The target was the Activator of Hsp90 ATPase homologue 1/2-like C-terminal domain-containing protein from Micrococcales.

Target sequence: MSESSTETGTETGTETSTETSTPTGTDRVYRVHVAASPEAAWAALTEPDRTRAWYFGTAAVTTWEVGSTVEYVDGDGTPQIRGVVLAHDPPRTLSHTFVAVWAGEPDDQGVLTWTVEAEGDGCRITLVHAGGHGAETAEGSAYLVGALQDHLEAA

Starting minibinder sequence: QRFAGSALLAMLRYNVMRFVRGEMPLDEDGARSIERMAKRMRDDPEARELRRLFEEALARRAQ

Predicted starting complex, target first:
């Protein structure tokens, strides 16, 4: 049985910048061009009213200071994702750990690193997902990249 | 199948069941997110059933 992915805005997969069969960790890299300014992309990544529209319906609650926490909370304030901020270099780089808490037992899914670069009349958004559970977590990061692109291009 | 065991399917399951049980308030962003996740996984039998349950719950609230 096969699954059709034609209706997502996500690029067709994971670039092979790392290998699962080596002693090094496994990274998955997603890149999209977005017809929106780098500043709009950065706002979508960092502002709670913006993240709510595409990041699993959750608002980022954080100061974005390196070493501080970030929580992505649903409409009643219940955290679904927790992380520690690893990098915040506006308007270009955002990195945090990603622990899923929606399933009762916290599930460490590694590290997300977002990069925004001007490209043509819009921007290039790169997500690097380091660690996590390989294929089990790859669909979540692929989903997020597509959701961000869709959000930015609908505006 | 393709999404069996995936974190995205688990997140969809959790959110739909909380909504159906009345444990999660409905807002437009949350509903849109559930629909988008379910649509991405439309070929997965569990995701199809979760979408059906969510849509039935939405219809009851629309009365």
């Amino acid at each position: 049985m096969s699954e059709s992915s034609t209706e997502t805005g996500t690029e067709t997969g994971t670039e092979t910048s790392t290998e699962t069969s080596t002693p090094t960790g496994t990274d998955r890299v997603y890149r999209v061009h977005v017809a929106a300014s780098p500043e709009a992309a950065w706002a979508a990544l960092t502002e709670p009213d913006r993240t709510r529209a595409w990041y699993f319906g959750t608002a980022a609650v954080t100061t974005w200071e390196v070493g501080s926490t970030v929580e992505y909370v649903d409409g009643d304030g219940t955290p679904q994702i927790r992380g520690v901020v690893l990098a915040h270099d506006p308007p270009r780089t955002l990195s945090h750990t990603f622990v899923a808490v929606w399933a009762g037992e916290p599930d460490d899914q590694g590290v997300l690193t977002w990069t925004v670069e001007a490209e043509g009349d819009g921007c290039r958004i790169t997500l690097v997902h380091a660690g996590g559970h390989g294929a089990e977590t790859a669909e979540g990061s692929a989903y997020l990249v597509g959701a961000l692109q869709d959000h930015l291009e609908a505006a | 199948q393709r999404f069996a065991g995936s974190a995205l399917l688990a997140m969809l399951r959790y959110n739909v069941m909380r909504f159906v049980r009345g444990e999660m308030p409905l807002d437009e962003d949350g509903a849109r997110s559930i629909e988008r996740m379910a649509k991405r996984m439309r070929d997965d039998p569990e995701a199809r059933e979760l979408r059906r349950l969510f849509e039935e719950a939405l219809a009851r609230r629309a009365q």

All structures and binding effects described here were predicted by computation, and none was measured.

Round 1 introduced Gly5Ala in the binder's N-terminal loop, where the glycine grazed target Glu136. Relative to the starting design, the mutation was predicted to strongly disfavor complex formation. No reliable binding arrangement emerged. So marginal a contact could hardly explain this, but the loop may need a backbone conformation that glycine adopts most easily.

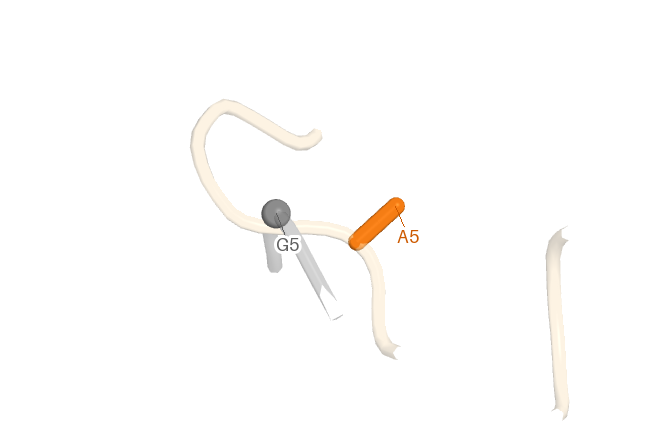
The Gly5Ala site, with the old side chain in gray and the new in orange; target residues, blue in the close-ups, are too distant to appear here. Here and below, any dashes link polar atoms that lie close in one sampled model; the text counts only contacts that most of the models share.

Round 2 tested Met24Arg at a binder loop residue that lightly touched target Asp74. All told, the variant was predicted to bind more strongly, and it became the baseline. Arg24 formed a salt bridge with Asp74, suggesting that a long, positive side chain suited this acidic loop. Elsewhere, binder Ala10 gained contact with target Trp102, while binder Met11 lost contact with target Gln80.

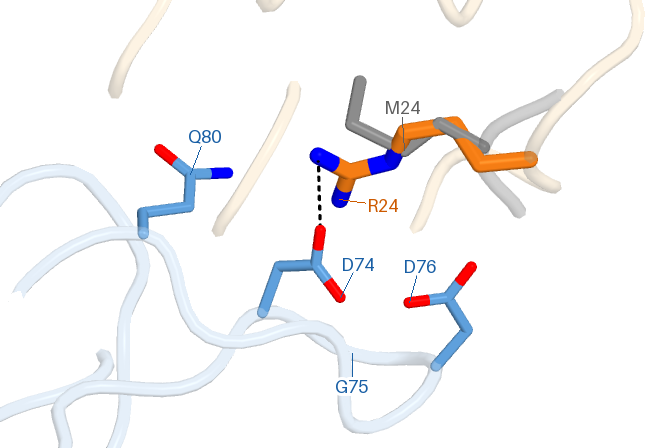
Met24Arg with target Asp74, Gly75, Asp76 and Gln80.

Round 3 made Met11Phe in the binder's first helix, where the methionine rested against target Phe56, Ile81 and Trp102. Predicted binding deteriorated sharply versus the baseline. Phe11 kept the aromatic neighbors but lost Ile81, and the hydrogen bonds from binder Ala7 and Ser33 to the target backbone disappeared. The rigid ring probably fitted poorly where methionine could bend.

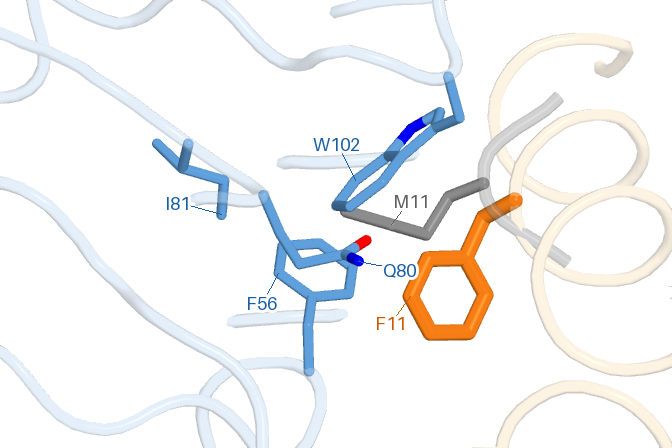
Met11Phe with target Phe56, Gln80, Ile81 and Trp102.

In round 4, Arg18Ile replaced a first-helix residue that formed salt bridges with target Asp74 and Asp76 and lay against Thr78. The variant was flagged as probably far looser than the baseline in the model. It could not be placed on the target with confidence, plausibly because isoleucine had neither the reach nor the charge to engage the aspartates.

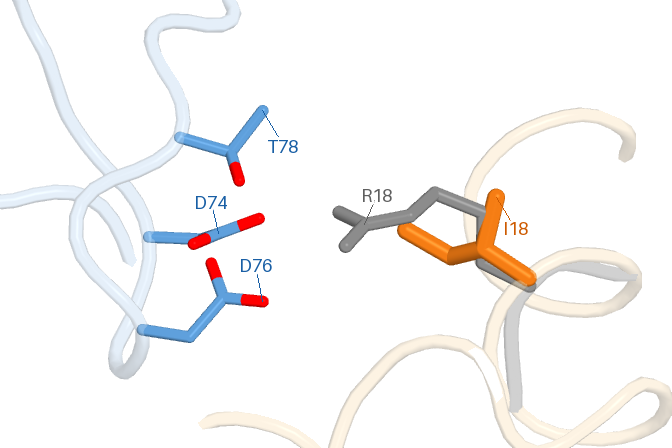
Arg18Ile, superimposed on the baseline pose, with target Asp74, Asp76 and Thr78.

Round 5 examined Met37Phe in the binder's second helix, where the methionine nestled against target Phe56 and Tyr143. Compared with the baseline, the mutation seemed in the prediction to strongly disfavor association. No dependable complex was obtained. An aromatic patch can welcome another ring, but this one may have had room only for a slimmer, flexible side chain.

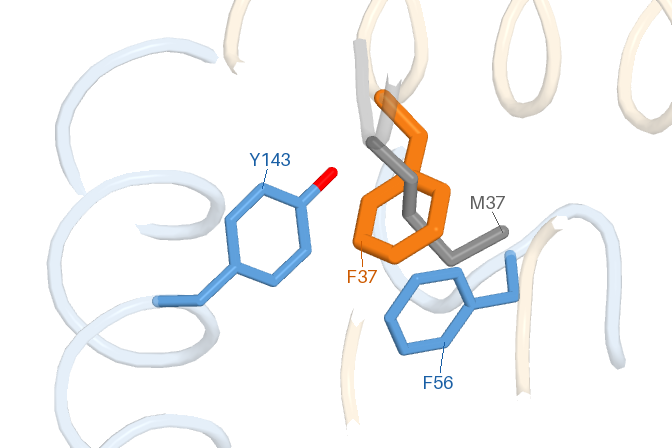
Met37Phe with target Phe56 and Tyr143.

Round 6 applied Arg24Asn to the binder residue that was now paired with target Asp74. Overall, the variant was predicted to bind much more weakly, and its position on the target was uncertain. Asparagine could not supply the salt bridge, but neither had the original methionine, so its shorter length or different backbone preferences probably mattered too.

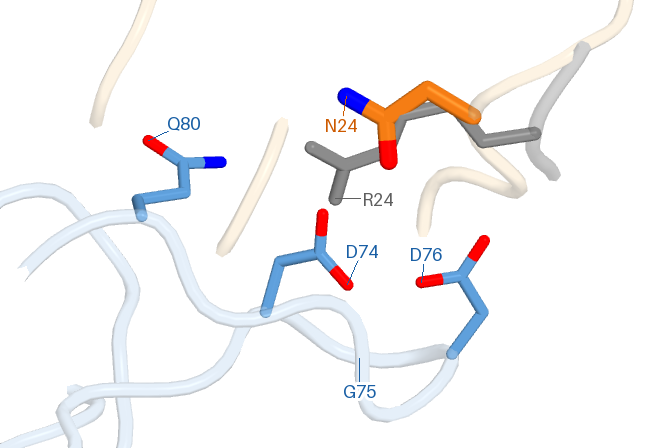
Arg24Asn, superimposed on the baseline pose, with target Asp74, Gly75, Asp76 and Gln80.

Round 7 introduced Tyr14Arg in the first helix, where the tyrosine leaned on target Trp102. Computed binding held roughly steady, and the baseline was retained. Arg14 also lay against Trp102, suggesting that its long chain and flat guanidinium group could cover the indole about as well as a ring did.

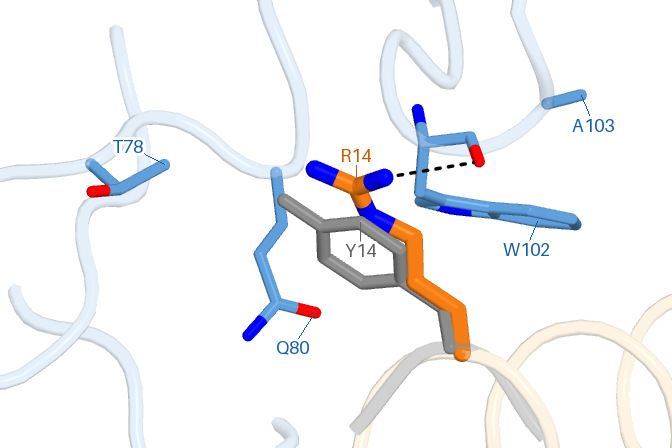
Tyr14Arg with target Thr78, Gln80, Trp102 and Ala103.

Round 8 tested Ala10Asp at another first-helix residue in contact with target Trp102. The variant was predicted to be tighter than the baseline and replaced it. Asp10 only brushed Trp102, while binder Met11 traded its contact with target Ile81 for one with Gln80. These small shifts did not clearly explain the gain.

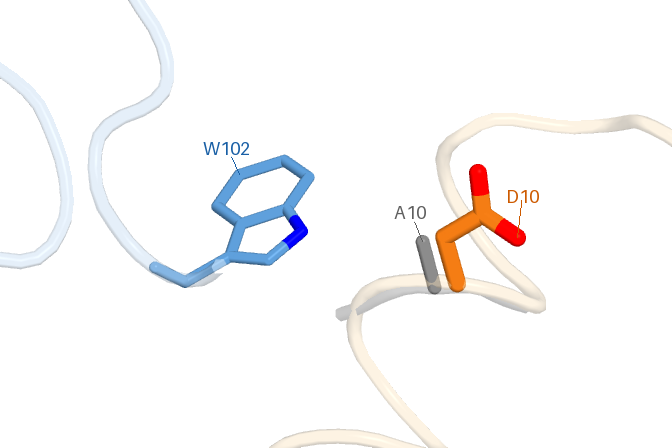
Ala10Asp with target Trp102.

Round 9 made Ala7Phe in the first helix, where the alanine's backbone was hydrogen-bonded to that of target Glu136. The mutation seemed to leave predicted complex formation essentially unaffected and was not kept. Phe7 preserved the bond and reached target Phe56, Phe98, Ala100, Trp102 and Thr137, and binder residues 10, 11 and 14 also gained contacts. However, binder Arg2 and Phe3 let go of target Glu139, and binder Leu8 left target Gly140, so the gains and losses may have cancelled.

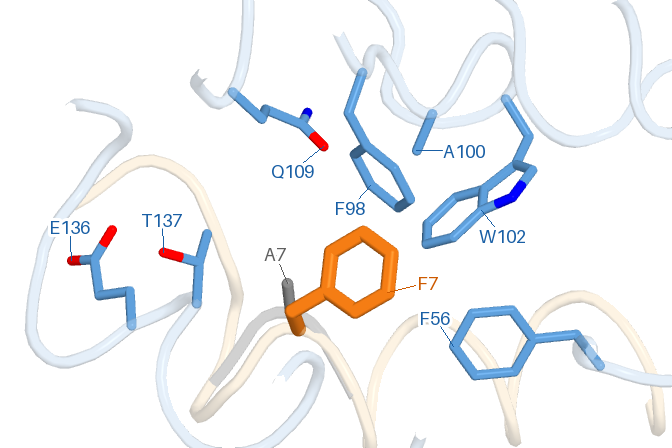
Ala7Phe with target Phe56, Phe98, Ala100, Trp102, Gln109, Glu136 and Thr137.

Round 10 combined Gly5Gln, Leu8Gln, Pro25Ile and Asp27Glu. In the baseline, Gly5 skimmed target Glu136, and Leu8, in the first helix, sat against target Phe56, Glu139, Gly140 and Tyr143. In the loop between the helices, Pro25 touched target Asp76 and Asp27 hydrogen-bonded to the backbone of target Gly75. Taken together, the mutations gave far weaker predicted binding. The binder adopted a different pose, with Gln8 hydrogen-bonded to target Glu136, Glu27 against target Glu139 and Ala142, and neither Gln5 nor Ile25 in lasting contact. Losing the glycine or the hydrophobic leucine could have contributed, but the effects could not be separated.

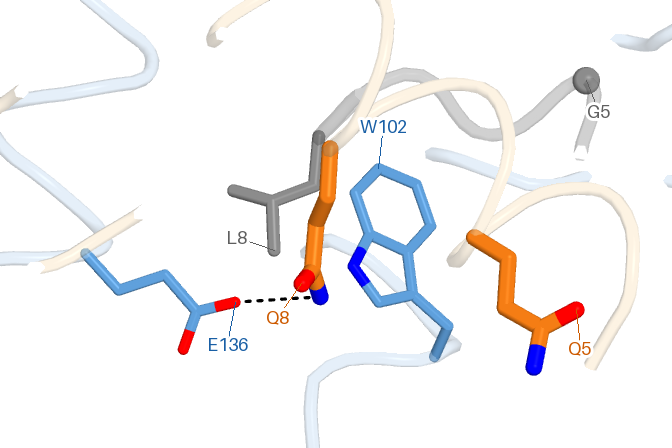
Leu8Gln and Gly5Gln with target Trp102 and Glu136, with the baseline binder superimposed on the variant's pose.

In round 11, Gly5Phe replaced the loop glycine beside target Glu136. Modelled binding fell steeply from the baseline. Phe5 made no more than a glancing contact with Glu136, while binder Arg2 lost its salt bridge to target Glu139 and binder Met11 lost target Gln80. As with alanine, the side chain may have disturbed the loop while offering nothing in return.

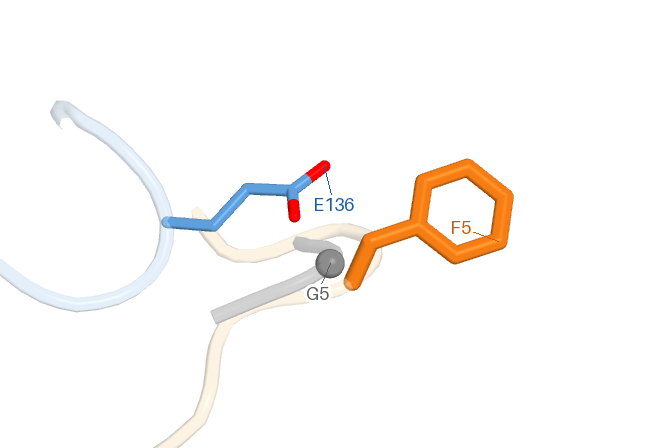
Gly5Phe with target Glu136.

Round 12 examined Asp29Tyr in the second helix, where the aspartate lay against target Arg52. The variant was predicted to be practically indistinguishable from the baseline, which stood. Tyr29 covered both Arg52 and Ala53, but binder Arg24 no longer rested on target Asp74. The broader contact apparently brought no net benefit.

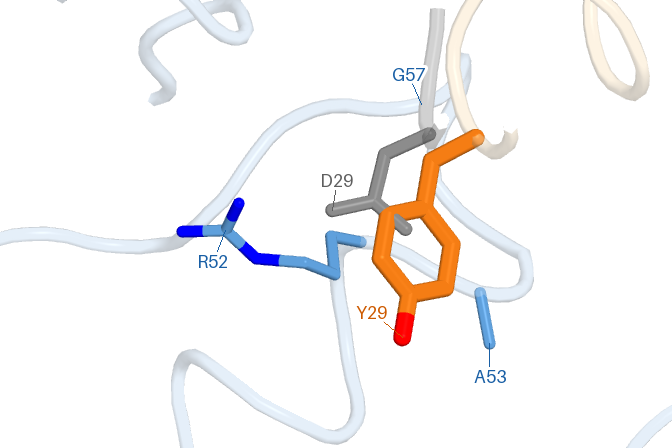
Asp29Tyr with target Arg52, Ala53 and Gly57.

Round 13 applied Gly5Ser to the same glycine at the fringe of target Glu136. Against the baseline, the mutation was predicted to disfavor complex formation. Ser5 remained marginal to Glu136, and binder Arg2 and Phe3 both lost target Glu139. The penalty was milder than with alanine or phenylalanine, but all three results pointed to a backbone preference for glycine more than a simple size limit.

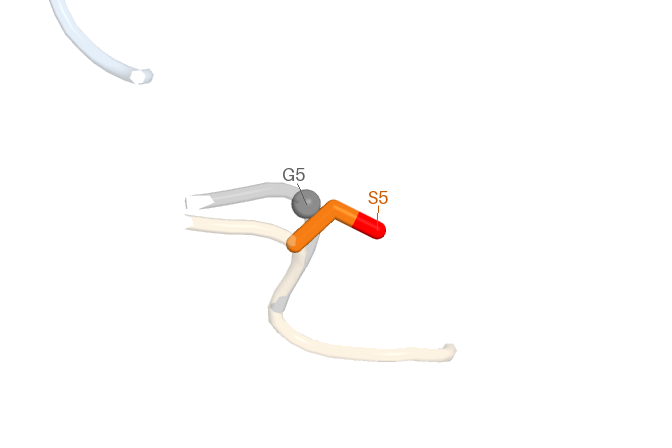
The Gly5Ser site, with no target residue near enough to be shown.

Round 14 introduced Asn15Glu in the first helix, where the asparagine hydrogen-bonded to target Gln80. On balance, the variant was expected to bind more weakly than the baseline. Glu15 scarcely reached Gln80, and both the salt bridge from binder Arg2 to target Glu139 and the hydrogen bond from binder Ser33 to target Phe56 were lost. A longer, negative side chain was probably a poor substitute for a neutral amide near the target's acidic loop.

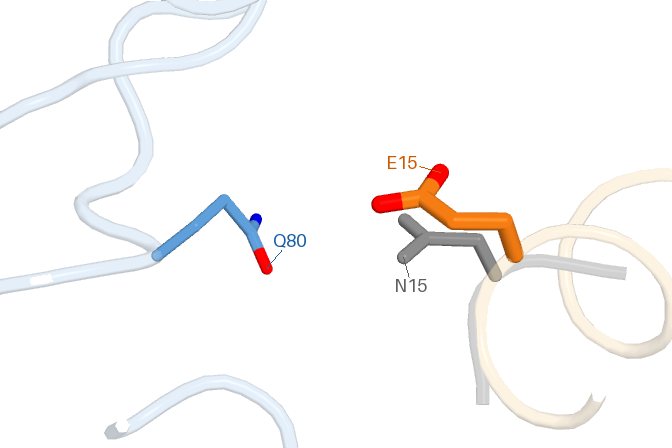
Asn15Glu with target Gln80.

Round 15 tested Leu8Ile, exchanging the leucine that lay on target Phe56, Glu139, Gly140 and Tyr143 for its isomer. Predicted binding declined markedly versus the baseline. Ile8 lost Gly140, binder Ala7 lost its backbone bond to target Glu136, and binder Arg2 and Phe3 left target Glu139. Binder Asp10 also came close to the like-charged Glu136. New hydrogen bonds from binder Ser6 to target Glu139 and from binder Arg36 to target Tyr143 did not compensate. Branching nearer the backbone may have kept the helix from seating closely.

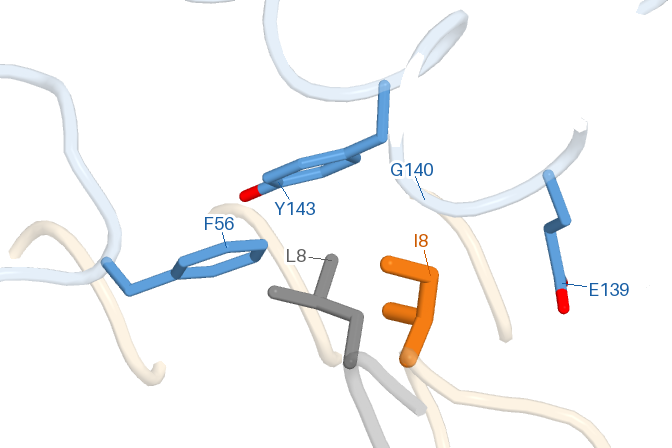
Leu8Ile with target Phe56, Glu139, Gly140 and Tyr143.

Round 16 combined Gly5Glu, Ser6Tyr, Leu8Ala and Met11Phe. The loop residues Gly5 and Ser6 had only grazed target Glu136, whereas Leu8 contacted target Phe56, Glu139, Gly140 and Tyr143, and Met11 contacted target Phe56, Gln80 and Trp102. The prediction marked this variant as much looser than the baseline. It yielded no credible binding mode. Positions 5, 8 and 11 had each been sensitive when changed alone, so several of the mutations may have shared responsibility.

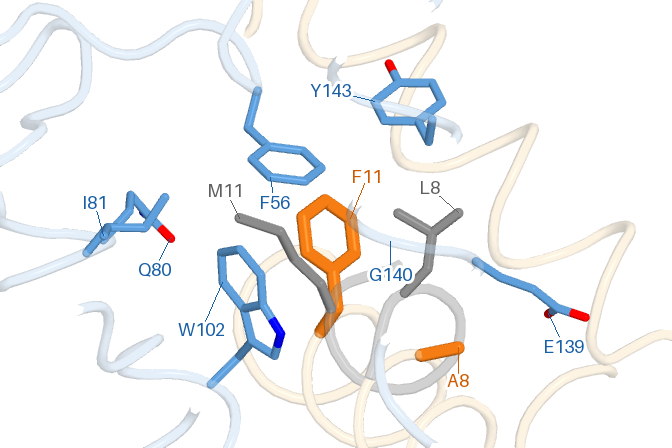
Met11Phe and Leu8Ala with target Phe56, Gln80, Ile81, Trp102, Glu139, Gly140 and Tyr143.

Round 17 revisited Arg24Asn, now on the baseline carrying Asp10, in which Arg24 rested against target Asp74. The mutation again seemed to strongly disfavor the modelled complex. No orientation could be assigned reliably, reinforcing the inference that a short polar residue did not suit this loop position.

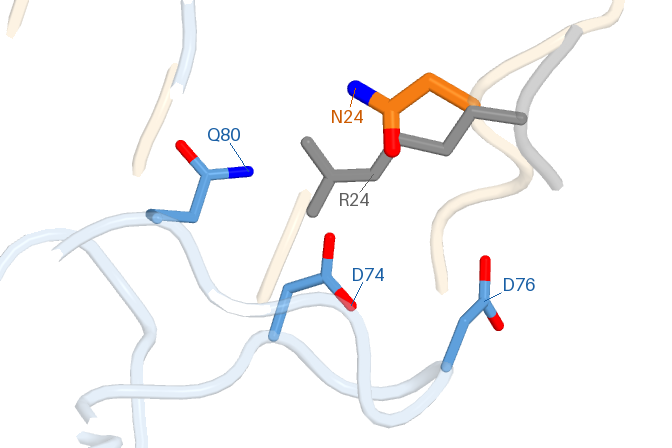
Arg24Asn, superimposed on the baseline pose, with target Asp74, Asp76 and Gln80.

Round 18 combined Phe3Tyr, Ala4Asn, Pro25Val and Asp29Tyr. In the binder's loops, Phe3 lay on target Glu139, Ala4 had no persistent partner and Pro25 touched target Asp76, while Asp29 in the second helix met target Arg52. All told, the variant was predicted to bind more strongly, and it became the baseline. Tyr3 hydrogen-bonded to target Asp107 and Gln109 and lay against Asp107 and His133, while Asn4 stayed free. Val25 made a backbone hydrogen bond to Asp76, and Tyr29 covered Arg52 and Ala53. Binder Asp10 gained a hydrogen bond to target Trp102, whereas binder Arg2 lost target Glu139 and binder Met11 lost target Gln80. The tyrosine hydroxyl at position 3 and the backbone NH freed by removing proline were plausible contributors, but neither was tested alone, and Asp29Tyr by itself had been neutral.

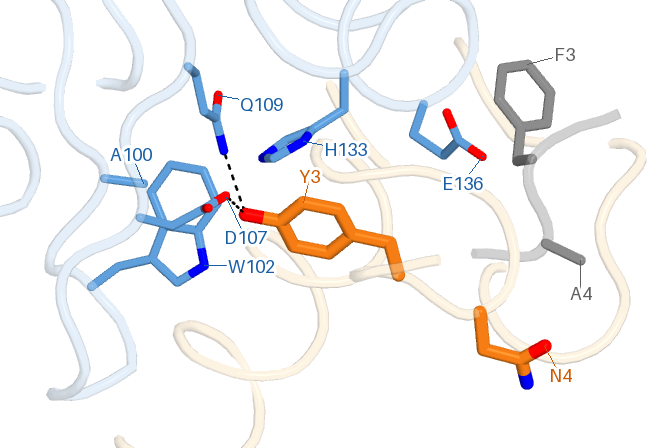
Phe3Tyr and Ala4Asn with target Ala100, Trp102, Asp107, Gln109, His133 and Glu136, with the previous binder superimposed on the variant's pose.

This variant was the best overall, carrying Phe3Tyr, Ala4Asn, Ala10Asp, Met24Arg, Pro25Val and Asp29Tyr. Its interface was modelled with confidence, and its predicted binding was far better than that of the starting design.

Final sequence: QRYNGSALLDMLRYNVMRFVRGERVLDEYGARSIERMAKRMRDDPEARELRRLFEEALARRAQ

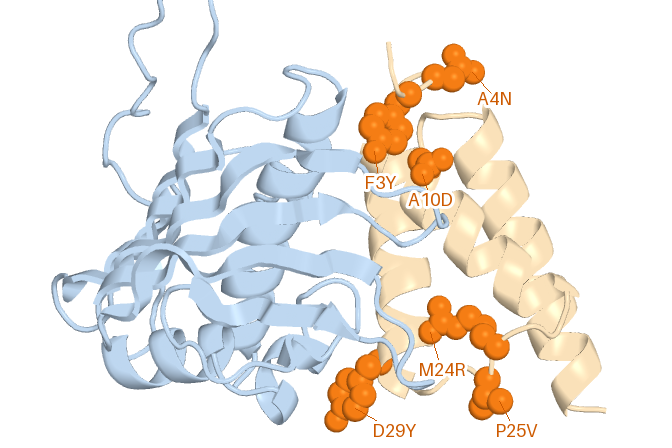
The final complex, with the target in pale blue, the binder in pale orange and side chains that differ from the start as orange spheres.

The predictions favored a closely fitted hydrophobic center, with binder Leu8, Met11 and Met37 against the target surface formed by Phe56, Trp102, Gly140 and Tyr143. They also favored long, positive side chains at binder positions 18 and 24, facing the target's Asp74 and Asp76 loop, and a neutral amide at 15 for target Gln80. Glycine was preferred at binder position 5 and aspartate over alanine at 10, while positions 7, 14 and 29 tolerated substitution without benefit.

The best model also paired binder Arg2 and Tyr3 with target Asp107, Ser33 with the backbone of target Phe56, Arg36 with target Asp150 and Arg40 with target Glu139, although none of these positions was varied alone. The predictions argued against phenylalanine in place of either interface methionine, isoleucine at 8 or 18, glutamate at 15, asparagine at 24 and every side chain tried at 5.